The target is the prevent-host-death protein from Tistrella mobilis.

Target sequence: MADLETNIATITLCDLKRDPKAAIAAYGDRPVAVLENGRVMFYCLSAAGYKALQDSLEDLELGAIADARANAPVVRVSLDEL

Starting Fv, each chain numbered sequentially: VH: QVQLQESGPGLVKPSETLSLTCTVSGGSVSANFVAWGWIRQPPGKGLEWIGSIDELRITYYNPSLKSRVTISVDTSKNQFSLKMNSMTAADTAVYYCARDDWRYDSSRNTLNYLGFGYWGQGTLVTVSS VL: QSALTQPPSVSGAPGQRVAISCTGSSAFISAGNAVHWYQQLPRTAPKLLIYGSSKRPSGVPDRFSGSQSGTSASLVITGLQPEDEADYFCQSLNSLIGLSVFGTGTKVTVL

The two are predicted to dock like this:
Amino acid sequence: MADLETNIATITLCDLKRDPKAAIAAYGDRPVAVLENGRVMFYCLSAAGYKALQDSLEDLELGAIADARANAPVVRVSLDEL
Amino acid sequence: QVQLQESGPGLVKPSETLSLTCTVSGGSVSANFVAWGWIRQPPGKGLEWIGSIDELRITYYNPSLKSRVTISVDTSKNQFSLKMNSMTAADTAVYYCARDDWRYDSSRNTLNYLGFGYWGQGTLVTVSS
Amino acid sequence: QSALTQPPSVSGAPGQRVAISCTGSSAFISAGNAVHWYQQLPRTAPKLLIYGSSKRPSGVPDRFSGSQSGTSASLVITGLQPEDEADYFCQSLNSLIGLSVFGTGTKVTVL
């Protein structure tokens, strides 16, 4: 059975500085946690990764809007009110 | 050992703002590779993740609640907090704070998610006029 | 409405095997989005029971096991004991967007 894990790839700040293009290319569209002194300094994304993140957020926002509409009170509008 | 304790009002009027604080002891709110979360449970119902704040202070919120939720950290008091605007009866629930754990694996160059490993005891918040 | 669906209840006699399913979309259950399980005893906070779909924290008996395939995960309790009567929740975090979701929950009754 393949390792089933939720994880985030890491790279040291030093290795990122050495060759930023090669470093980012190795991770495709996944975010990479950049480490310095044993802690996360920031996350980086390729252009493709940024697009994937935006697409995922849009899909969830549309789902949340649809769920809100399904649970919203029905508002009746009479033709007499025009 | 890390311990979490919720504090705040047990009763909130409709349309008002809920403010809850979680006090962290036996560890630091600034610890590496953790996030701090709020989860609620309406009486007799399931768990709903409200949101989390990570060590970089980036916040992540449940999309259905995002418009009215704010999570923050106070390092000087070793606490993190939840504010939720526009409370209604549907928001009556037990509110938990929890620590969301990650582990760095240097051999694989990954941060591995371990889940919510530490929980407070919970505090009931009733929304009633 | 939760993105992770569980049966509302399951039951078994002491010593029997019970299984609890958790199903969802690939945004929350996939090779890169593992499932975690929590046990909630009556009037207590949840406790982490299984992480990474199949791993047990220290102190969790080996009669609890987890697995995942496709967009579905399962928690299995073998040798069911009276103290296993509790609510069980699956949970997943989507690591790309940082959003977490809990399953609908399953009450385990020991007959």
């Amino acid at each position: 059975m393949a390792d089933l894990e939720t994880n985030i790839a890491t790279i040291t700040l030093c290795d990122l500085k050495r060759d930023p293009k090669a470093a980012i290319a190795a991770y495709g569209d996944r975010p990479v946690a950049v480490l310095e002194n044993g802690r996360v300094m920031f996350y980086c994304l390729s252009a493709a990764g940024y697009k994937a993140l935006q697409d995922s957020l849009e899909d969830l926002e549309l789902g949340a809007i649809a769920d809100a509409r399904a649970n919203a009170p029905v508002v009746r509008v009479s033709l007499d009110e025009l | 050992q890390v311990q979490l304790q919720e504090s705040g009002p047990g009763l909130v009027k409709p349309s008002e703002t809920l403010s809850l604080t979680c006090t962290v002891s036996g560890g630091s709110v600034s610890a590496n590779f953790v996030a701090w979360g709020w989860i609620r449970q309406p009486p007799g119902k399931g768990l709903e993740w409200i949101g989390s704040i990570d060590e970089l202070r980036i916040t992540y919120y449940n999309p259905s609640l995002k418009s009215r939720v704010t999570i923050s950290v106070d390092t000087s008091k070793n606490q993190f907090s939840l504010k939720m605007n526009s409370m209604t009866a549907a928001d009556t629930a037990v509110y938990y704070c929890a620590r969301d754990d990650w582990r760095y694996d240097s051999s694989r160059n990954t941060l591995n998610y371990l889940g919510f490993g530490y929980w407070g005891q919970g505090t009931l918040v009733t929304v009633s006029s | 409405q939760s993105a992770l669906t569980q049966p509302p209840s399951v039951s078994g006699a002491p010593g029997q095997r019970v299984a609890i399913s958790c199903t969802g979309s690939s945004a929350f259950i996939s090779a890169g989005n593992a499932v975690h399980w929590y046990q909630q005893l009556p009037r207590t906070a949840p406790k982490l029971l299984i992480y990474g779909s199949s791993k047990r924290p220290s102190g969790v008996p080996d009669r609890f096991s987890g697995s995942q395939s496709g967009t579905s995960a399962s928690l299995v309790i073998t040798g069911l004991q009276p103290e296993d009567e509790a609510d069980y929740f699956c949970q997943s975090l989507n690591s790309l967007i940082g959003l977490s979701v809990f399953g609908t929950g399953t009450k385990v009754t020991v007959l």

All structures and binding effects described here were computed, not measured.

## Mutant 1

Light K55E + L96F changed a CDR-L2 lysine salt-bridged to target E5 and a CDR-L3 leucine resting against target P31, A52 and L53. The model rated this mutant far less likely to bind than the starting design. No reliable pose emerged. Charge repulsion at E5 or crowding by phenylalanine could be responsible.

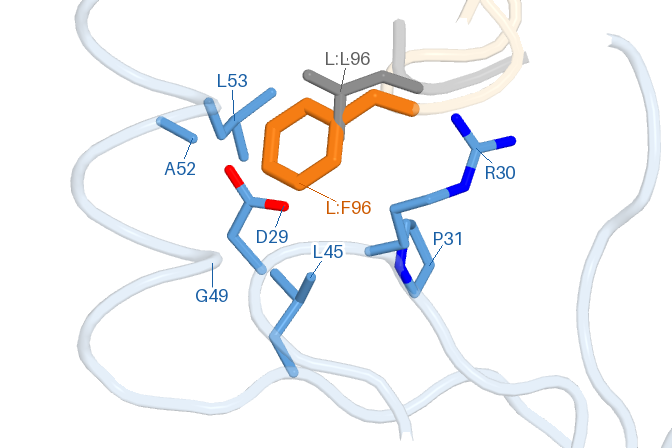
Light L96F near target P31, A52 and L53, with the old side chain gray, the new one orange and the target blue. In every panel, a dashed line is a polar contact in that particular model; the text counts only contacts that most of the models share.

## Mutant 2

In heavy L111V + light F28H, the CDR-H3 leucine had paired backbones with target I8 and leaned on T10, while the CDR-L1 phenylalanine had grazed target L60. Binding became much less likely, by the model, and the pose was uncertain. Valine can make the same backbone bond, so shorter reach or the polar histidine may have mattered.

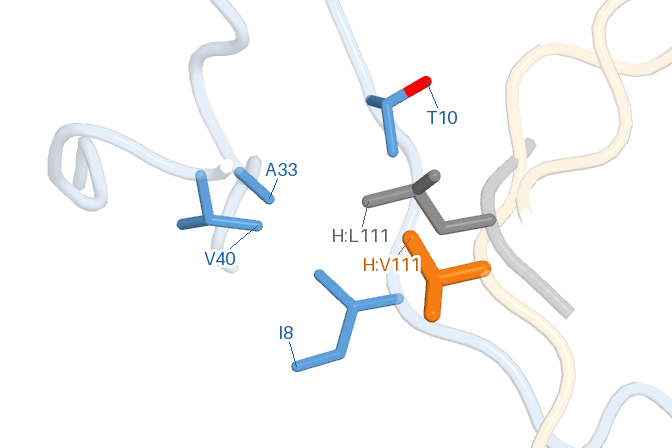
Heavy L111V beside target I8 and T10.

## Mutant 3

Heavy F33Y + Y113R + light F28M replaced three aromatics. Heavy F33 had touched target G38 and V40, heavy Y113 had packed and paired backbones with T6, and light F28 had brushed L60. Predicted chances of binding fell sharply. Without a dependable pose, the cause stayed unclear.

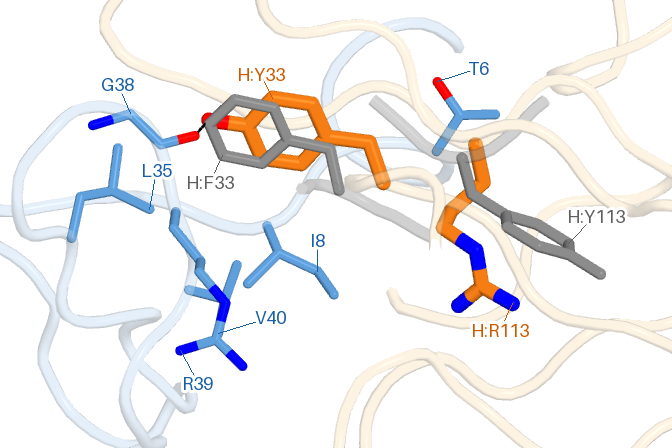
Heavy F33Y + Y113R with target T6, G38 and V40.

## Mutant 4

Heavy L111H + light F28G + G52F altered the leucine at target I8 and T10, plus residues skimming target L60 and L4, respectively. This mutant was far less likely to bind, by the model, which could not place it confidently. Histidine may suit the leucine's site poorly, though either glycine substitution could have disturbed a loop.

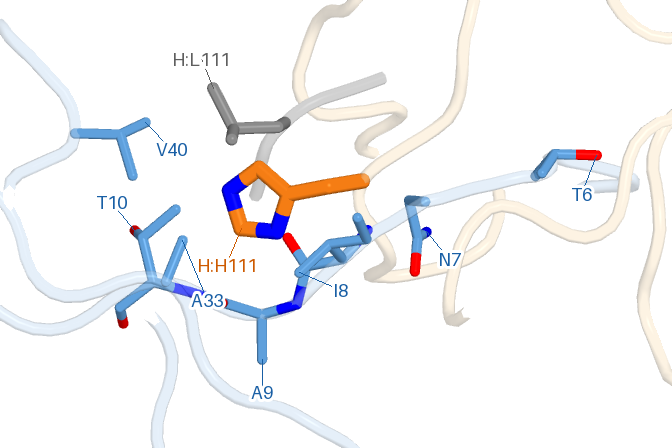
Heavy L111H near target I8 and T10, laid onto the earlier pose.

## Mutant 5

Light L93F + L96R changed one leucine that grazed target T6 and another that sat against P31, A52 and L53. The model judged binding less likely. Light F93 still hardly met T6, and light R96 only skimmed target R30, L53 and S56. A positive charge probably fits badly on a hydrophobic patch beside another arginine.

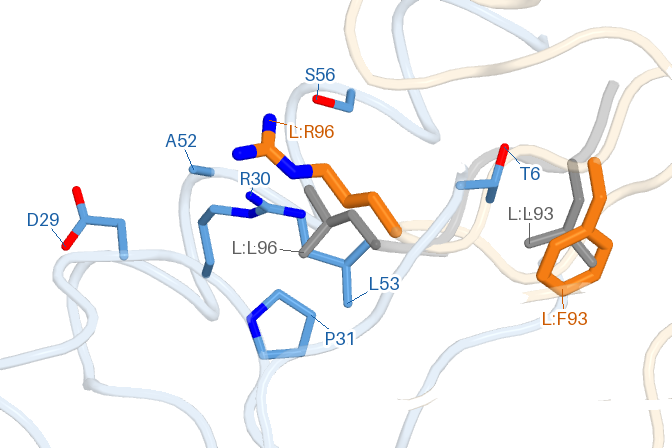
Light L93F + L96R with target T6, R30, P31 and L53.

## Mutant 6

Light S30G + L96M paired a CDR-L1 serine lacking steady target contact with the leucine on target P31, A52 and L53. More likely to bind by the model, this mutant became the running best. Light M96 kept the same partners and light G30 gained none, while heavy F33 lost target G38 and light S95 lost I8. Flexible methionine may fit better, but the contacts did not explain the gain.

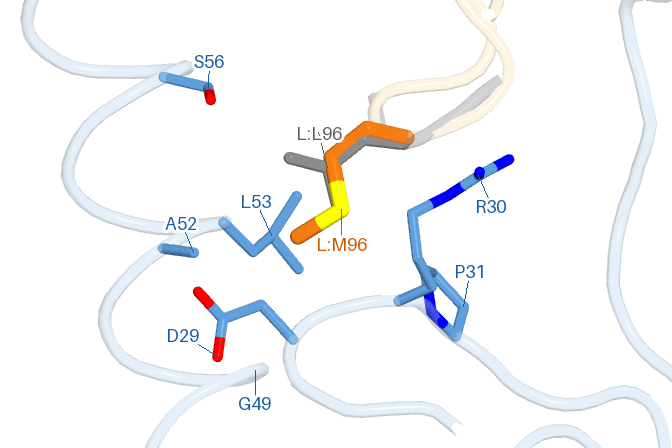
Light L96M against target P31, A52 and L53.

## Mutant 7

Heavy F33W + light L99Q replaced the CDR-H1 ring on target V40 and a leucine just reaching L60. Compared with the running best, it was modelled as less likely to bind. Heavy W33 moved to target L35 and G38, light Q99 packed against L60, and light S95 regained I8. Losing hydrophobic cover on V40 may have outweighed those additions.

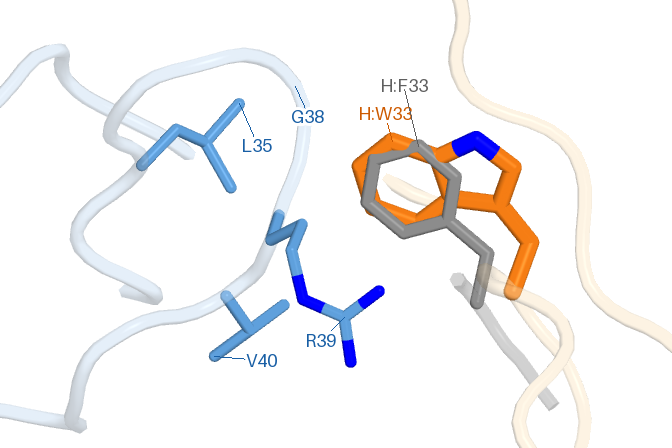
Heavy F33W among target L35, G38 and V40.

## Mutant 8

Heavy T110D + N112D changed a threonine lying against target N7 and an asparagine loosely touching E5, T6 and N7. The predicted likelihood of binding dropped steeply, leaving no trustworthy pose. The added negative charges plausibly repelled the target's acidic N-terminal stretch.

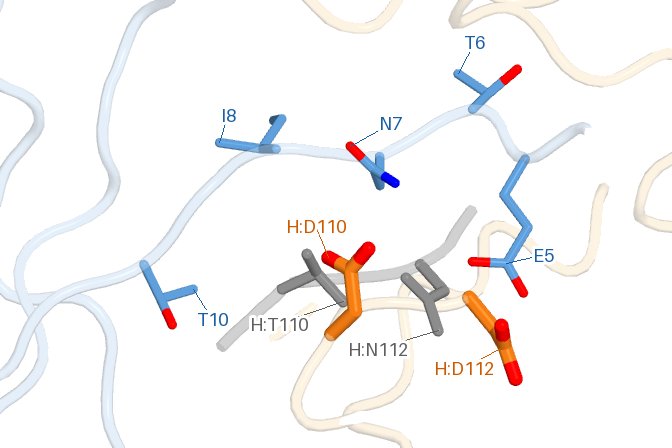
Heavy T110D + N112D near target E5 and N7, laid onto the earlier pose.

## Mutant 9

Heavy F116I + light M96L + I97L changed a phenylalanine without steady target contact, the methionine on target P31, A52 and L53, and an isoleucine on L57 and L60. The model found it about as likely to bind, so the running best stayed. Light L96 lost target A52, while light L97 added L53 and S56. Heavy F33, I58 and P63 picked up target G38, Y43 and E61, respectively. The target helix seemed to tolerate similar aliphatic side chains.

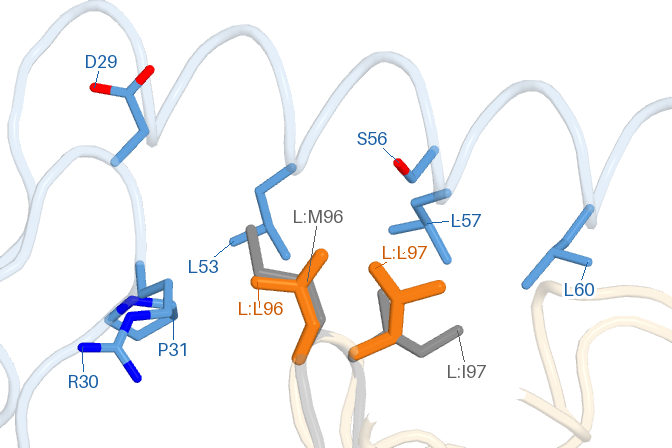
Light M96L + I97L along target P31, L53, L57 and L60.

## Mutant 10

Heavy Y113V + light L93I + I97Y altered the tyrosine bonded to target T6, the leucine grazing T6, and the isoleucine on L57 and L60. By the model, binding was far less likely, with no settled pose. Tyrosine might be too bulky against the helix, although no mutant isolated it.

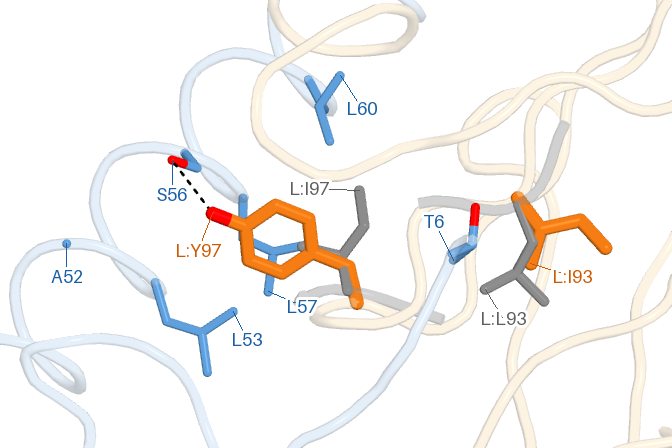
Light L93I + I97Y near target T6, L57 and L60.

## Mutant 11

In heavy L56I + light A34Y + S53V, the CDR-H2 leucine had contacted target V40, M41 and Y43. The CDR-L1 alanine had touched E5 and hydrogen-bonded to T6 through its backbone, and the CDR-L2 serine had brushed L4. The model rated it more likely to bind, making it the running best. Light Y34 kept alanine's contacts and joined light V53 in packing on target L4. Heavy I56 lost target M41, while heavy I58 gained Y43 and heavy N112 packed on E5. Burying L4 probably helped.

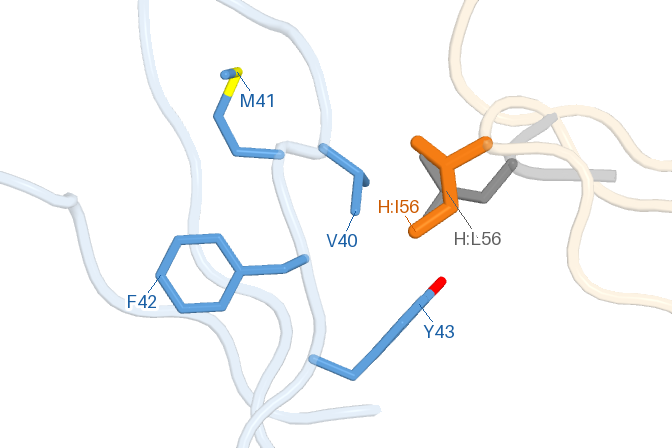
Heavy L56I beside target V40, M41 and Y43.

## Mutant 12

Heavy F33M + L111V + N112F changed the ring on target V40, the leucine at I8 and T10, and the asparagine now hydrogen-bonded to E5. Binding looked much less likely to the model, and the pose was unreliable. Phenylalanine cannot supply asparagine's side-chain hydrogen bond, and L111V had also featured in mutant 2's drop.

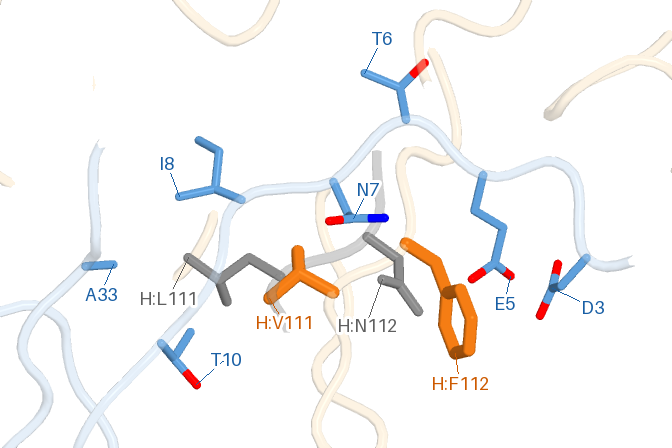
Heavy L111V + N112F near target E5, I8 and T10, laid onto the earlier pose.

## Mutant 13

Heavy N32S + light F28Y + Y34S replaced an asparagine touching target R39 and bonded to G38's backbone, a phenylalanine now packed on L60, and the tyrosine at L4, E5 and T6. The mutant was predicted far less likely to bind. Heavy S32 bonded to target R39 instead, and light Y28 kept L60. Light S34 added hydrogen bonds to target T6 but left L4 and E5, while heavy W102 lost I8 and heavy N112 its E5 bond. New polar contacts apparently could not replace the lost packing.

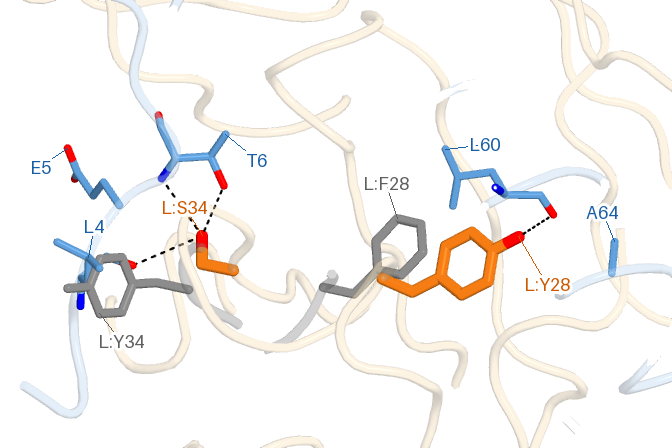
Light F28Y + Y34S with target L4, E5, T6 and L60.

## Mutant 14

Heavy N109S + T110A + Y113V changed CDR-H3 residues that had, respectively, bonded to target T10, packed on N7, and bonded to T6. The modelled chance of binding declined. Those contacts all survived, and heavy A110 added a backbone bond to target T10, so the contacts did not explain the loss. Smaller side chains may support the loop less well.

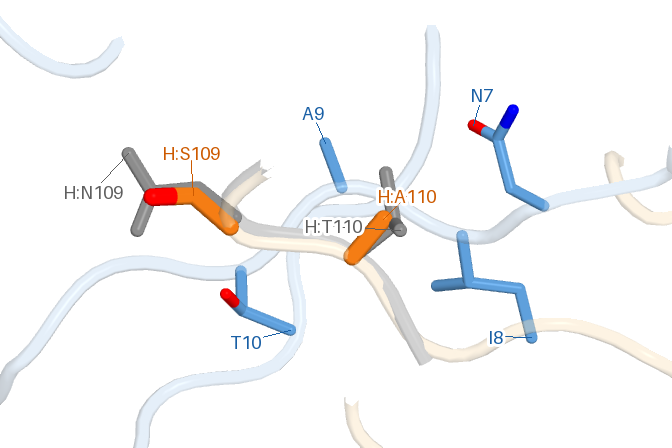
Heavy N109S + T110A along target N7 to T10.

## Mutant 15

Light Y34A + V53S + M96I reverted both residues covering target L4 and replaced the methionine on P31, A52 and L53. The model considered binding far less likely. Target L4 was left almost untouched, and light I96 missed A52. Heavy L111 and N112 gained hold on target I8 and N7, but heavy W102 lost I8, R108 its D3 salt bridge and N112 its E5 bond. This again suggested that covering L4 matters, though isoleucine may share the blame.

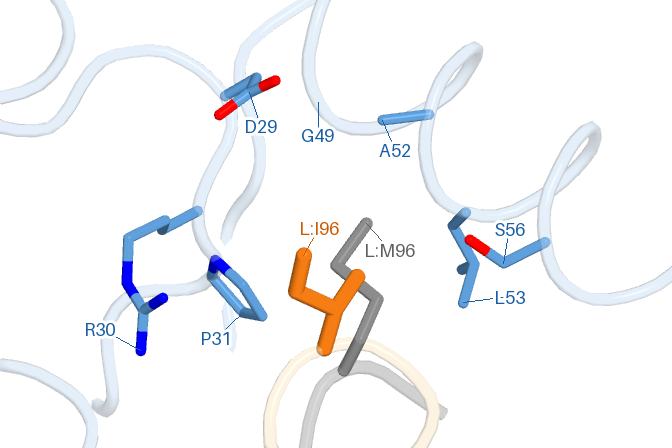
Light M96I near target P31, A52 and L53.

## Mutant 16

Heavy F33Y + light Y34L + L93E changed the ring on target V40, the tyrosine at L4, E5 and T6, and the leucine grazing T6. Predicted odds of binding fell a long way, and no convincing pose formed. Losing the ring over L4 or adding glutamate near the target's acidic stretch could explain it.

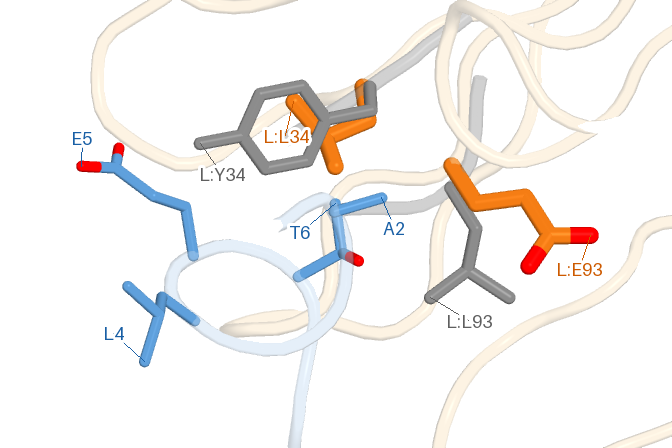
Light Y34L + L93E near target L4, E5 and T6.

## What the predictions favor

The best design was mutant 11, carrying heavy L56I + light S30G + A34Y + S53V + L96M. By the model, it was far more likely to bind than the start, with a moderately confident interface.

Final sequence: VH: QVQLQESGPGLVKPSETLSLTCTVSGGSVSANFVAWGWIRQPPGKGLEWIGSIDEIRITYYNPSLKSRVTISVDTSKNQFSLKMNSMTAADTAVYYCARDDWRYDSSRNTLNYLGFGYWGQGTLVTVSS VL: QSALTQPPSVSGAPGQRVAISCTGSSAFIGAGNYVHWYQQLPRTAPKLLIYGVSKRPSGVPDRFSGSQSGTSASLVITGLQPEDEADYFCQSLNSMIGLSVFGTGTKVTVL

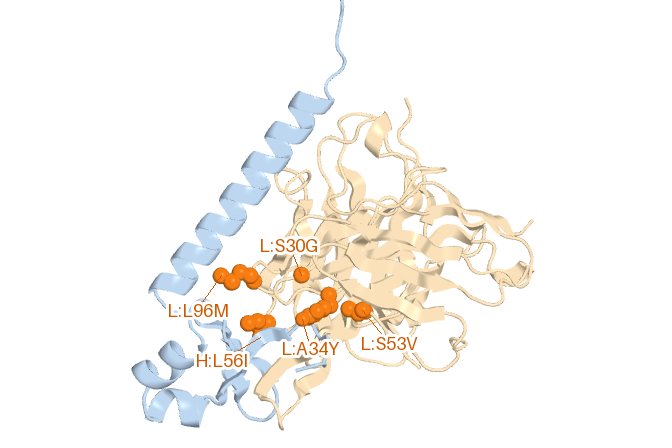
The final complex, with the target pale blue, the binder pale orange and changed side chains as orange spheres.

Substitutions always came in groups, so individual preferences are inferences. The predictions favor keeping heavy N109, L111 and Y113, whose backbones paired with target T10, I8 and T6. They favor hydrophobic cover for target L4 from light Y34 and V53, and positive or hydrogen-bonding partners for target D3 and E5 from light K55 and heavy R108 and N112.

Methionine or leucine at light 96 and isoleucine or leucine at light 97 suited target P31 and the helix face from A52 to L60. Heavy F33 and I56 gave target V40 hydrophobic partners. The predictions argue against acidic residues near target D3 and E5, charge or aromatic bulk at light 96 and 97, shrinking CDR-H3 side chains, and uncovering target L4.